The target is a RidA family protein from Burkholderiales.

Target sequence: MTYPFDCFNPTELGAPLGPYSQALAVPLHSQLLLLSGQTPLRQDGSIPESFDEQAELVWHRIGLALAEAGLGYQHICRVVTYLVDPADAPAHARVRARHLGTARPASTGIVVPRLFNAAYKLEVEVTAAWLPTASTAVPVAR

Starting binder: GERYVAFAAPGAIIIIKAEDEEEAEEIIEELREYAEENGPYAAQQVPEGFSEEDLIENIKEGIEVNPKYDNVEVAEDIDELKELVEENARRRR

Predicted structure:
């Protein structure tokens, strides 16, 4: 699986301490898919109690939103993670890495006092990009 | 509480444990001086919350497809870190 974004990681900015890039370029003429922040809300309205279950659900919901547009996790170019407790960062890192595979999106992690629902332990915002295939693109007249 | 400092060198990311933030800052200052004199290296403090095992696994994920780095190693002190930097440089020659 090929990650379609050129990644830039200047040594002076430090090593990547996880599956992310300091910068990446989105190719000219890419289409963007902007996801709303995903929260750990089940279809029945319940919220998992543990952080691990919440993180798995959030990343699963990201996958569902991507799939609706015909995309996969490899199309993710930007991730913003909101946590309530910094001690949850390692657990999120494991779940995130498993879903991302070889993707190395530009990433930000922030600890906030709380999210809109006090039971949410995390929320994740994703941007994806892709070059349309012939079946999904308007032909370019030359 | 405990902190880790990461040092990026050709071929490896090397981590050192500091007992507290003050020691981590001292280690970073010395490593940044070393980096300025010896090559395009970088030192940084690792965010809190990672155990050594979690940090190593997270770094392995970060370097998996990155051609600048082959491994992650643990040093007990700055002298050992400098030895590892030289060992990794020799391996890449």
């Amino acid at each position: 699986m090929t990650y379609p974004f050129d990644c830039f990681n200047p040594t002076e900015l430090g090593a990547p301490l996880g599956p992310y890039s300091q910068a990446l370029a989105v190719p000219l003429h890419s289409q963007l898919l902007l996801l709303s922040g995903q929260t750990p809300l089940r279809q029945d309205g319940s919220i998992p109690e543990s952080f691990d279950e919440q993180a798995e659900l959030v990343w699963h919901r990201i996958g569902l939103a991507l799939a609706e547009a015909g995309l996969g996790y490899q199309h993710i170019c930007r991730v913003v993670t909101y946590l309530v407790d910094p001690a949850d960062a390692p657990a999120h890192a494991r779940v995130r890495a498993r879903h991302l595979g070889t993707a190395r999106p530009a990433s930000t992690g922030i600890v906030v006092p709380r999210l809109f629902n006090a039971a949410y332990k995390l929320e994740v915002e994703v941007t994806a990009a892709w070059l349309p295939t012939a079946s999904t693109a308007v032909p370019v007249a030359r | 509480g405990e902190r880790y400092v990461a040092f990026a060198a050709p071929g490896a990311i090397i981590i050192i444990k500091a007992e507290d933030e003050e020691e981590a800052e001292e280690i970073i200052e010395e490593l940044r001086e070393y980096a300025e004199e010896n090559g395009p290296y970088a030192a940084q403090q690792v965010p809190e919350g990672f155990s050594e095992e979690d940090l190593i696994e997270n770094i392995k994920e970060g370097i998996e497809v990155n051609p600048k780095y082959d491994n992650v190693e643990v040093a007990e002190d700055i002298d050992e870190l400098k030895e590892l930097v030289e060992e990794n440089a020799r391996r890449r020659r």

All structures and changes in binding described here were predicted, not measured.

## Design 1: A42N and N66L

In the starting binder, the first template, Ala42 grazed the target's Thr11, Glu12 and Gly14, and Asn66 grazed its Pro16. The predicted takeaway was that binding deteriorated, so the template stayed. The variant could not be placed reliably on the target, leaving the cause unclear.

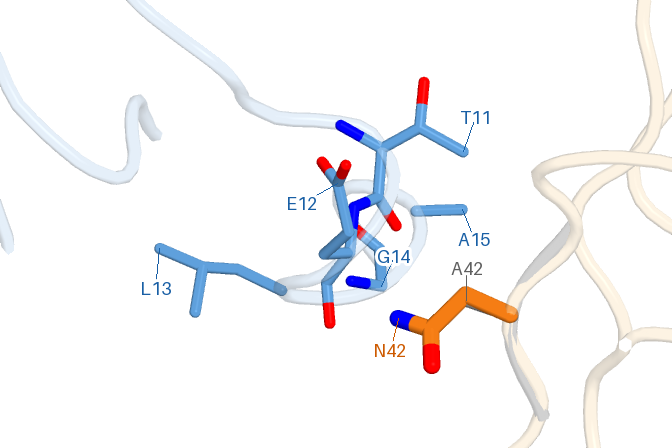
A42N, overlaid on the earlier pose near target residues Thr11 to Ala15, with the old side chain gray, the new one orange and the target blue. These views use one predicted model apiece and draw its polar contacts as dashes; the description keeps to bonds found in a majority of the models.

## Design 2: E61L and N66D

Glu61 lay against target Ala97 and hydrogen-bonded through its backbone to target Arg104, while Asn66 skimmed target Pro16. The swaps left the modelled hold tighter, and this became the template. Leu61 kept the backbone bond and settled against target Pro19, whose nonpolar ring probably suited leucine. Asp66 brushed target Asn9, and the binder's Asn58 lost its hydrogen bond to the backbone of target Leu17.

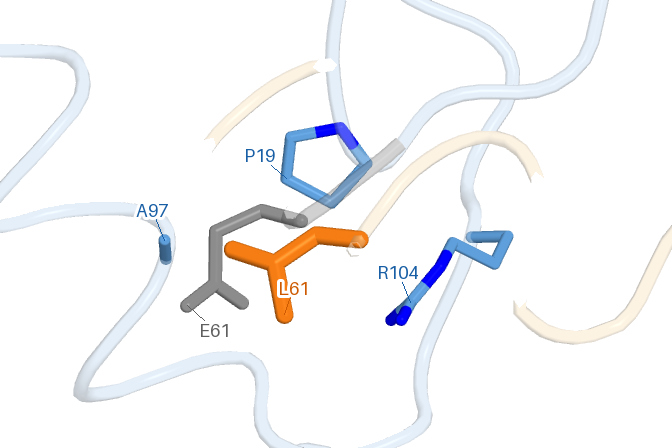
E61L with target Pro19, Ala97 and Arg104.

## Design 3: L61E and V65D

Leu61 met the target's Pro19 and Arg104, and Val65 just reached that arginine. Predicted affinity turned out lower, and both swaps were dropped. Glu61 kept the backbone bond but left Pro19, and Asp65 made no lasting contact. The binder's Ala6 and Asn58 regained target Leu17, apparently too little compensation.

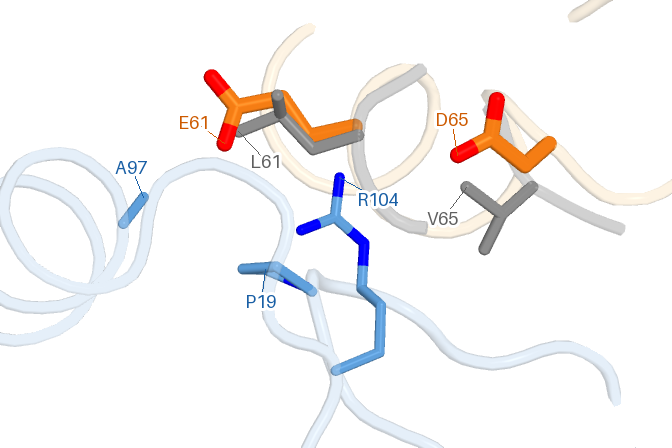
L61E and V65D with target Pro19, Ala97 and Arg104.

## Design 4: I13V and F50L

Ile13 rested on target Ala15, and Phe50 on target Pro90 and Ala93. With these swaps, computed affinity held about steady, and the template was kept. Val13 still reached Ala15, while Leu50 retained only Pro90. Smaller hydrophobic side chains seemed adequate in this setting.

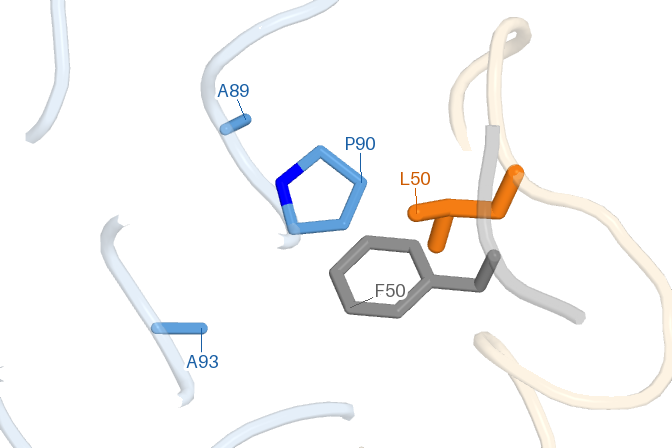
F50L with target Ala89, Pro90 and Ala93.

## Design 5: A42I and D54Q

Ala42 sat at the fringe of target Thr11, Glu12 and Gly14, and Asp54 formed a salt bridge with target Arg94. The pair was predicted to roughly preserve affinity and was not adopted. Ile42 pressed against Glu12 and Gly14, while Gln54 lay against target Pro90 and hydrogen-bonded to its backbone. These gains may have offset the lost bridge.

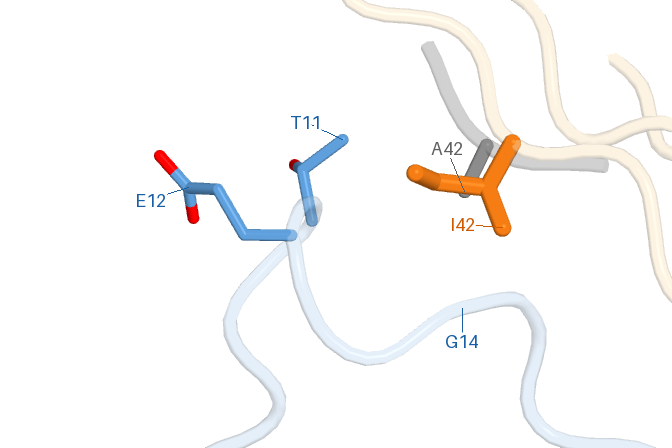
A42I with target Thr11, Glu12 and Gly14.

## Design 6: P47A and E64G

Pro47 brushed target Leu17, and Glu64 made a salt bridge with target Arg104. In the prediction, binding deteriorated, so the template stood. Neither replacement stayed in touch with the target, although the binder's Asn58 recovered its bond to Leu17. Losing the charge pair was a plausible cause, as was putting flexible glycine in a helix.

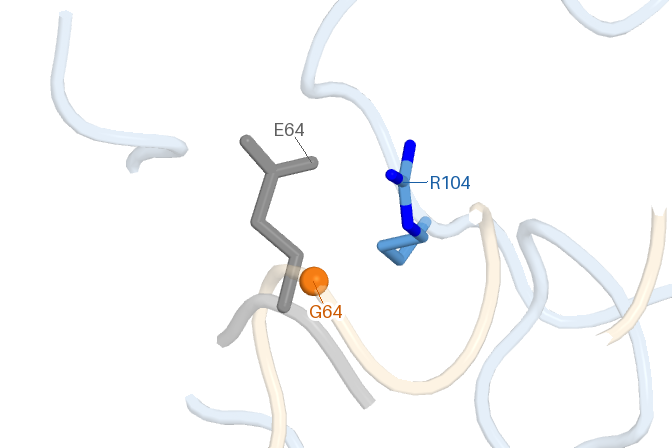
E64G with target Arg104.

## Design 7: A8S and L55A

Ala8, on the first strand, rested against target Ala15, while Leu55 had no lasting target contact. The swaps left the predicted hold far tighter, giving a new template. Ser8 met target Gly14 and hydrogen-bonded to the backbone of Ala15; Ala55 remained out of contact.

The binder's Ala6, Pro40 and Glu48 also gained contacts with target Leu17, Thr11 and Pro86, respectively. A small hydroxyl group suits exposed loop backbone, but trimming Leu55 may also have helped the binder settle.

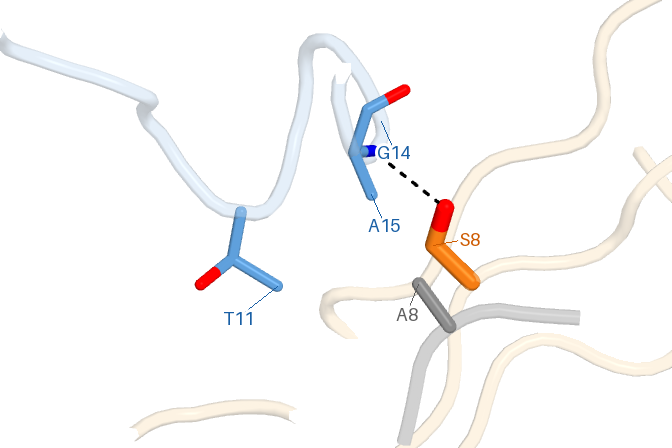
A8S with target Thr11, Gly14 and Ala15.

## Design 8: F50K and L61A

Phe50 now covered target Ala89, Pro90 and Ala93, and Leu61 met target Pro19 and Arg104. Predicted affinity turned out much lower, and the design was discarded. No dependable binding arrangement emerged. Charged lysine and short alanine probably served these nonpolar patches poorly.

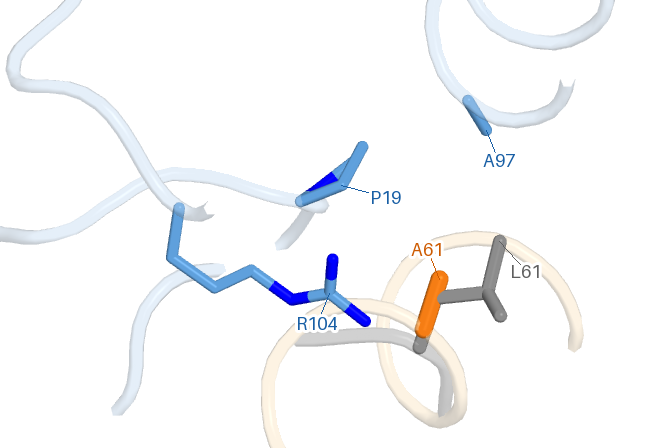
L61A with target Pro19, Ala97 and Arg104.

## Design 9: G49F and D54W

Gly49 skimmed target Pro86, Ala87 and Pro90, while Asp54 touched Pro90 and paired with target Arg94. Computed affinity fell sharply, leaving the template in place. Phe49 lay against target Pro86, Ala89 and Pro90, and Trp54 against Pro90 and Arg94. However, the salt bridge vanished, as did the target contacts of the binder's Ala6 and Glu48. The bulky rings may have pushed the binder out of position.

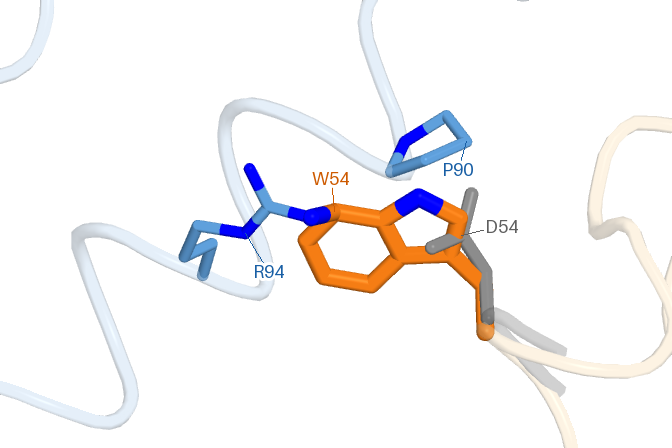
D54W with target Pro90 and Arg94.

## Design 10: I13L and N58D

Ile13 touched target Ala15, and Asn58 lay against target Gly18 while hydrogen-bonding to the Leu17 backbone. The pair was predicted to reduce affinity and was set aside. Leu13 kept Ala15 and Asp58 kept Gly18, but the bond disappeared. Aspartate lacks asparagine's side-chain hydrogen-bond donor, which may explain the loss.

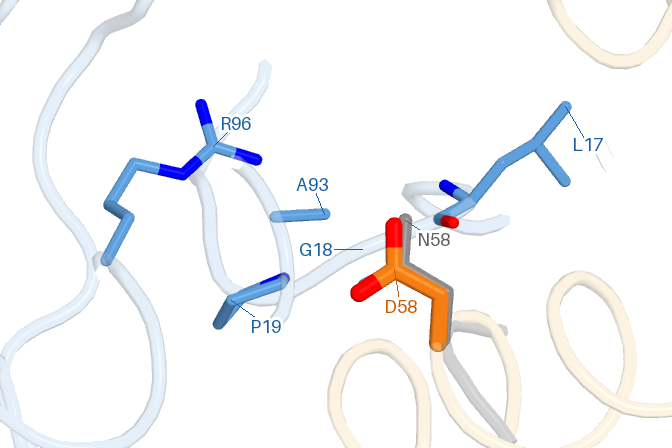
N58D with target Leu17, Gly18, Pro19, Ala93 and Arg96.

## Design 11: V46A and D54E

Val46 grazed target Leu17, and Asp54 engaged target Pro90 and Arg94. The computed takeaway was weaker binding, so neither swap was kept. Ala46 still grazed Leu17, while Glu54 preserved the salt bridge but left Pro90. Keeping the charge was evidently insufficient, perhaps because the close fit suffered.

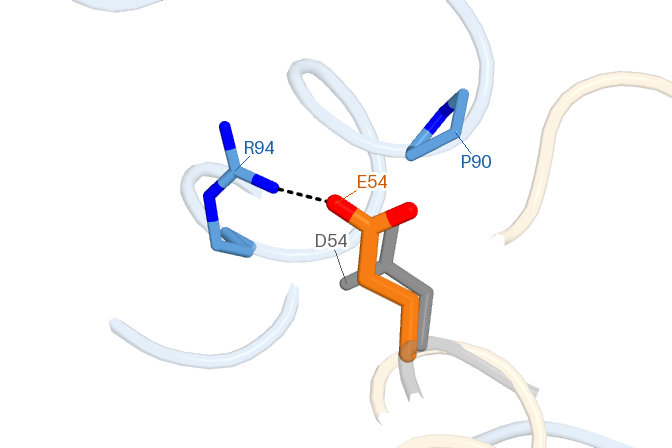
D54E with target Pro90 and Arg94.

## Design 12: A42G and L61G

Ala42 bordered the target loop from Thr11 to Gly14, and Leu61 met target Pro19 and Arg104. The swaps left the modelled hold far looser and were dropped. Gly42 remained peripheral, and Gly61 kept only its backbone bond. The binder's Ser8 and Pro40 also slipped off target Gly14 and Thr11. Uncovering Pro19 probably hurt, and the glycines may have loosened the fold.

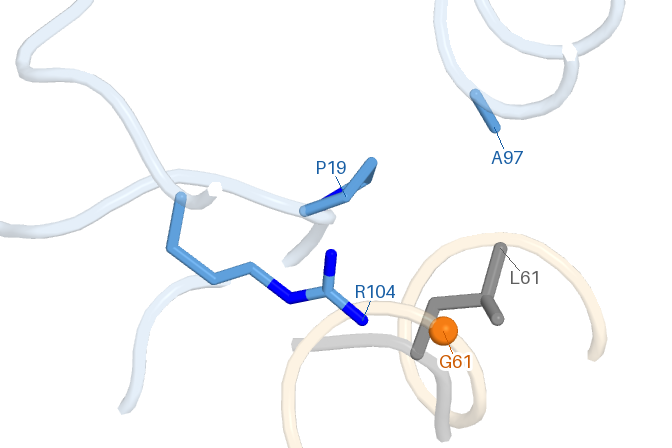
L61G with target Pro19, Ala97 and Arg104.

## Design 13: Q45S and V65N

Gln45 made only glancing contact with target Leu17, as did Val65 with target Arg104. Predicted affinity turned out higher, and this became the template. Ser45 still only grazed Leu17, and Asn65 had no persistent target partner, so the contacts did not explain the gain.

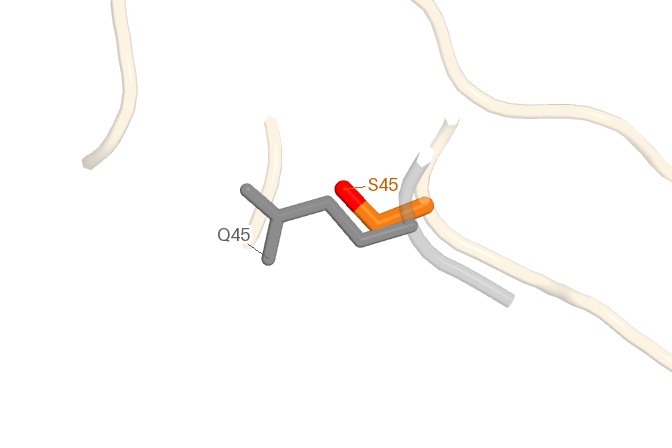
Q45S, with no target residue close enough to draw.

## Design 14: I59A and N71Q

Ile59 rested on target Leu17, while Asn71 was clear of the target. Modelled affinity held roughly steady, and the template was retained. Ala59 only brushed target Pro16 and Leu17, Gln71 stayed clear, and the binder's Glu48 left target Pro86. A new bond between the backbones of binder Asn58 and target Gly18 may have compensated.

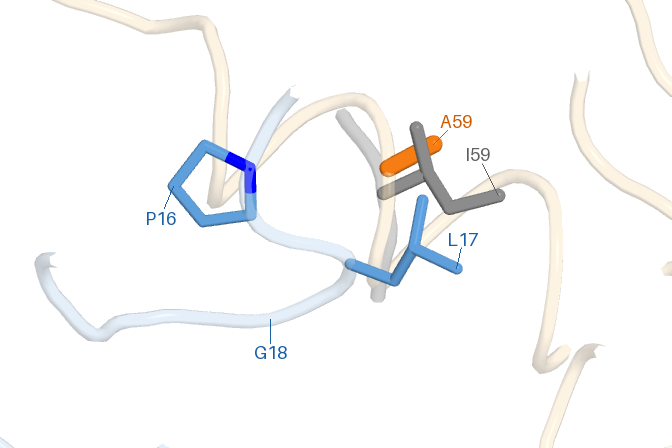
I59A with target Pro16, Leu17 and Gly18.

## Design 15: F50L and Y69H

Phe50 spanned target Ala89, Pro90 and Ala93, and Tyr69 lay against target Ala15. The pair was predicted to reduce affinity greatly and was rejected. Leu50 kept only Pro90, and His69 hardly reached Ala15. The binder's Ser8, Glu48 and Asn58 lost contact with target Gly14, Pro86 and Gly18, respectively. Since F50L was tolerated in design 4, suspicion fell on Y69H, though Phe50 may have mattered more in this later template.

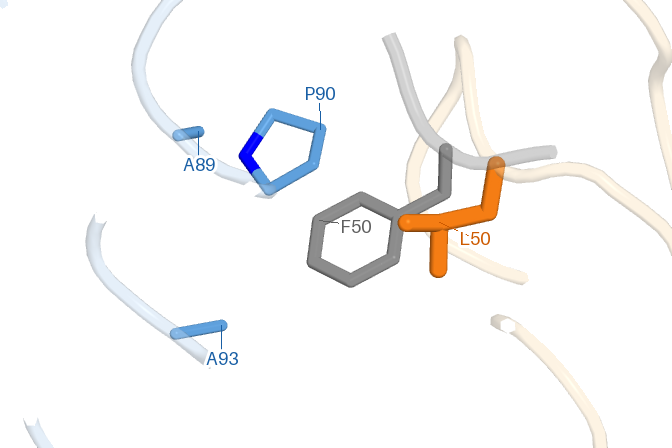
F50L with target Ala89, Pro90 and Ala93.

## Design 16: N71Q and L84K

Neither Asn71 nor Leu84 had a lasting target contact. Predicted binding stayed about level, and the template was unchanged. Gln71 and Lys84 also remained off the interface, probably explaining why they mattered so little.

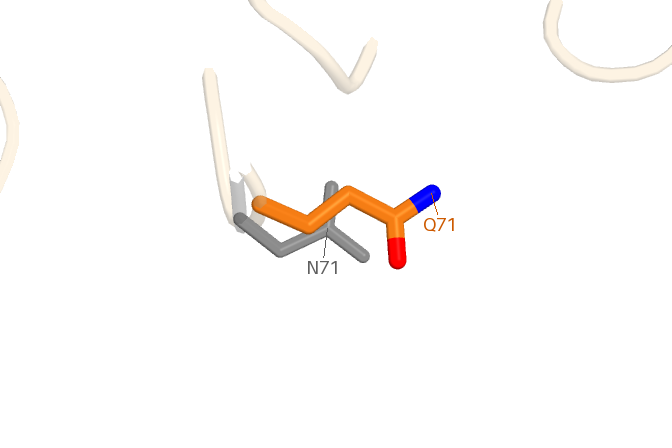
N71Q, with no target residue near enough to show.

## Design 17: I13T and K60E

Ile13 sat against target Ala15, while Lys60 did not engage the target. The swaps left the computed hold much as it was and were not kept. Thr13 only skimmed Ala15, Glu60 found no partner, and the binder's Ala6 and Asn58 lost contact with target Leu17 and Gly18, respectively. These light contacts appeared dispensable here.

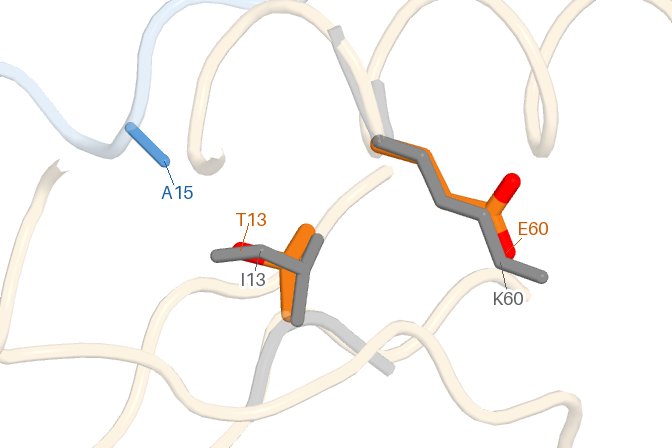
I13T and K60E with target Ala15.

## Design 18: N58P and K68F

Asn58 touched target Gly18, and Asn58 and Lys68 hydrogen-bonded to the backbones of target Leu17 and Asn9, respectively. Predicted affinity turned out lower, so the template stayed. Pro58 merely grazed target Leu17 to Pro19, Phe68 lay against target Thr11, and the binder's Asp54 gained target Pro90. The new packing probably could not replace the hydrogen bonds, and proline may have distorted the helix.

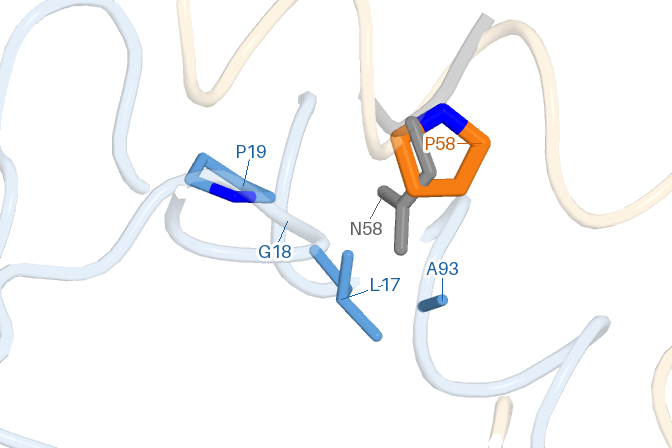
N58P with target Leu17, Gly18, Pro19 and Ala93.

## What this target wants

Design 13 was the best overall, carrying A8S, Q45S, L55A, E61L, V65N and N66D. It was predicted to bind far better than the start, with a confidently modelled interface.

Final binder: GERYVAFSAPGAIIIIKAEDEEEAEEIIEELREYAEENGPYAAQSVPEGFSEEDAIENIKLGIENDPKYDNVEVAEDIDELKELVEENARRRR

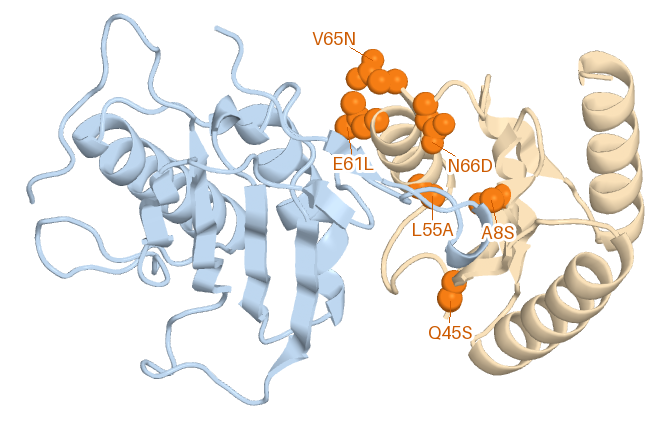
The final complex, with the target pale blue, the binder pale orange and side chains changed from the start as orange spheres.

Because swaps came in pairs, individual preferences remained inferences. The predictions favored polar side chains that hydrogen-bond to the target's exposed loop backbone: binder Ser8 and Gln44 to Ala15, Asn58 to Leu17, and Lys68 to Asn9. They also favored covering nonpolar patches, with binder Leu61 on target Pro19, Phe50 on target Ala89, Pro90 and Ala93, and Tyr69 on target Ala15. Acidic Glu64 suited target Arg104.

Binder position 13 tolerated valine or threonine, position 59 alanine, and position 54 glutamine in place of aspartate. Designs were predicted to fare worse with bulky aromatics at 49 and 54 together, aspartate or proline at 58, lysine at 50, histidine at 69, glycine at 64, or glutamate, alanine or glycine in place of Leu61.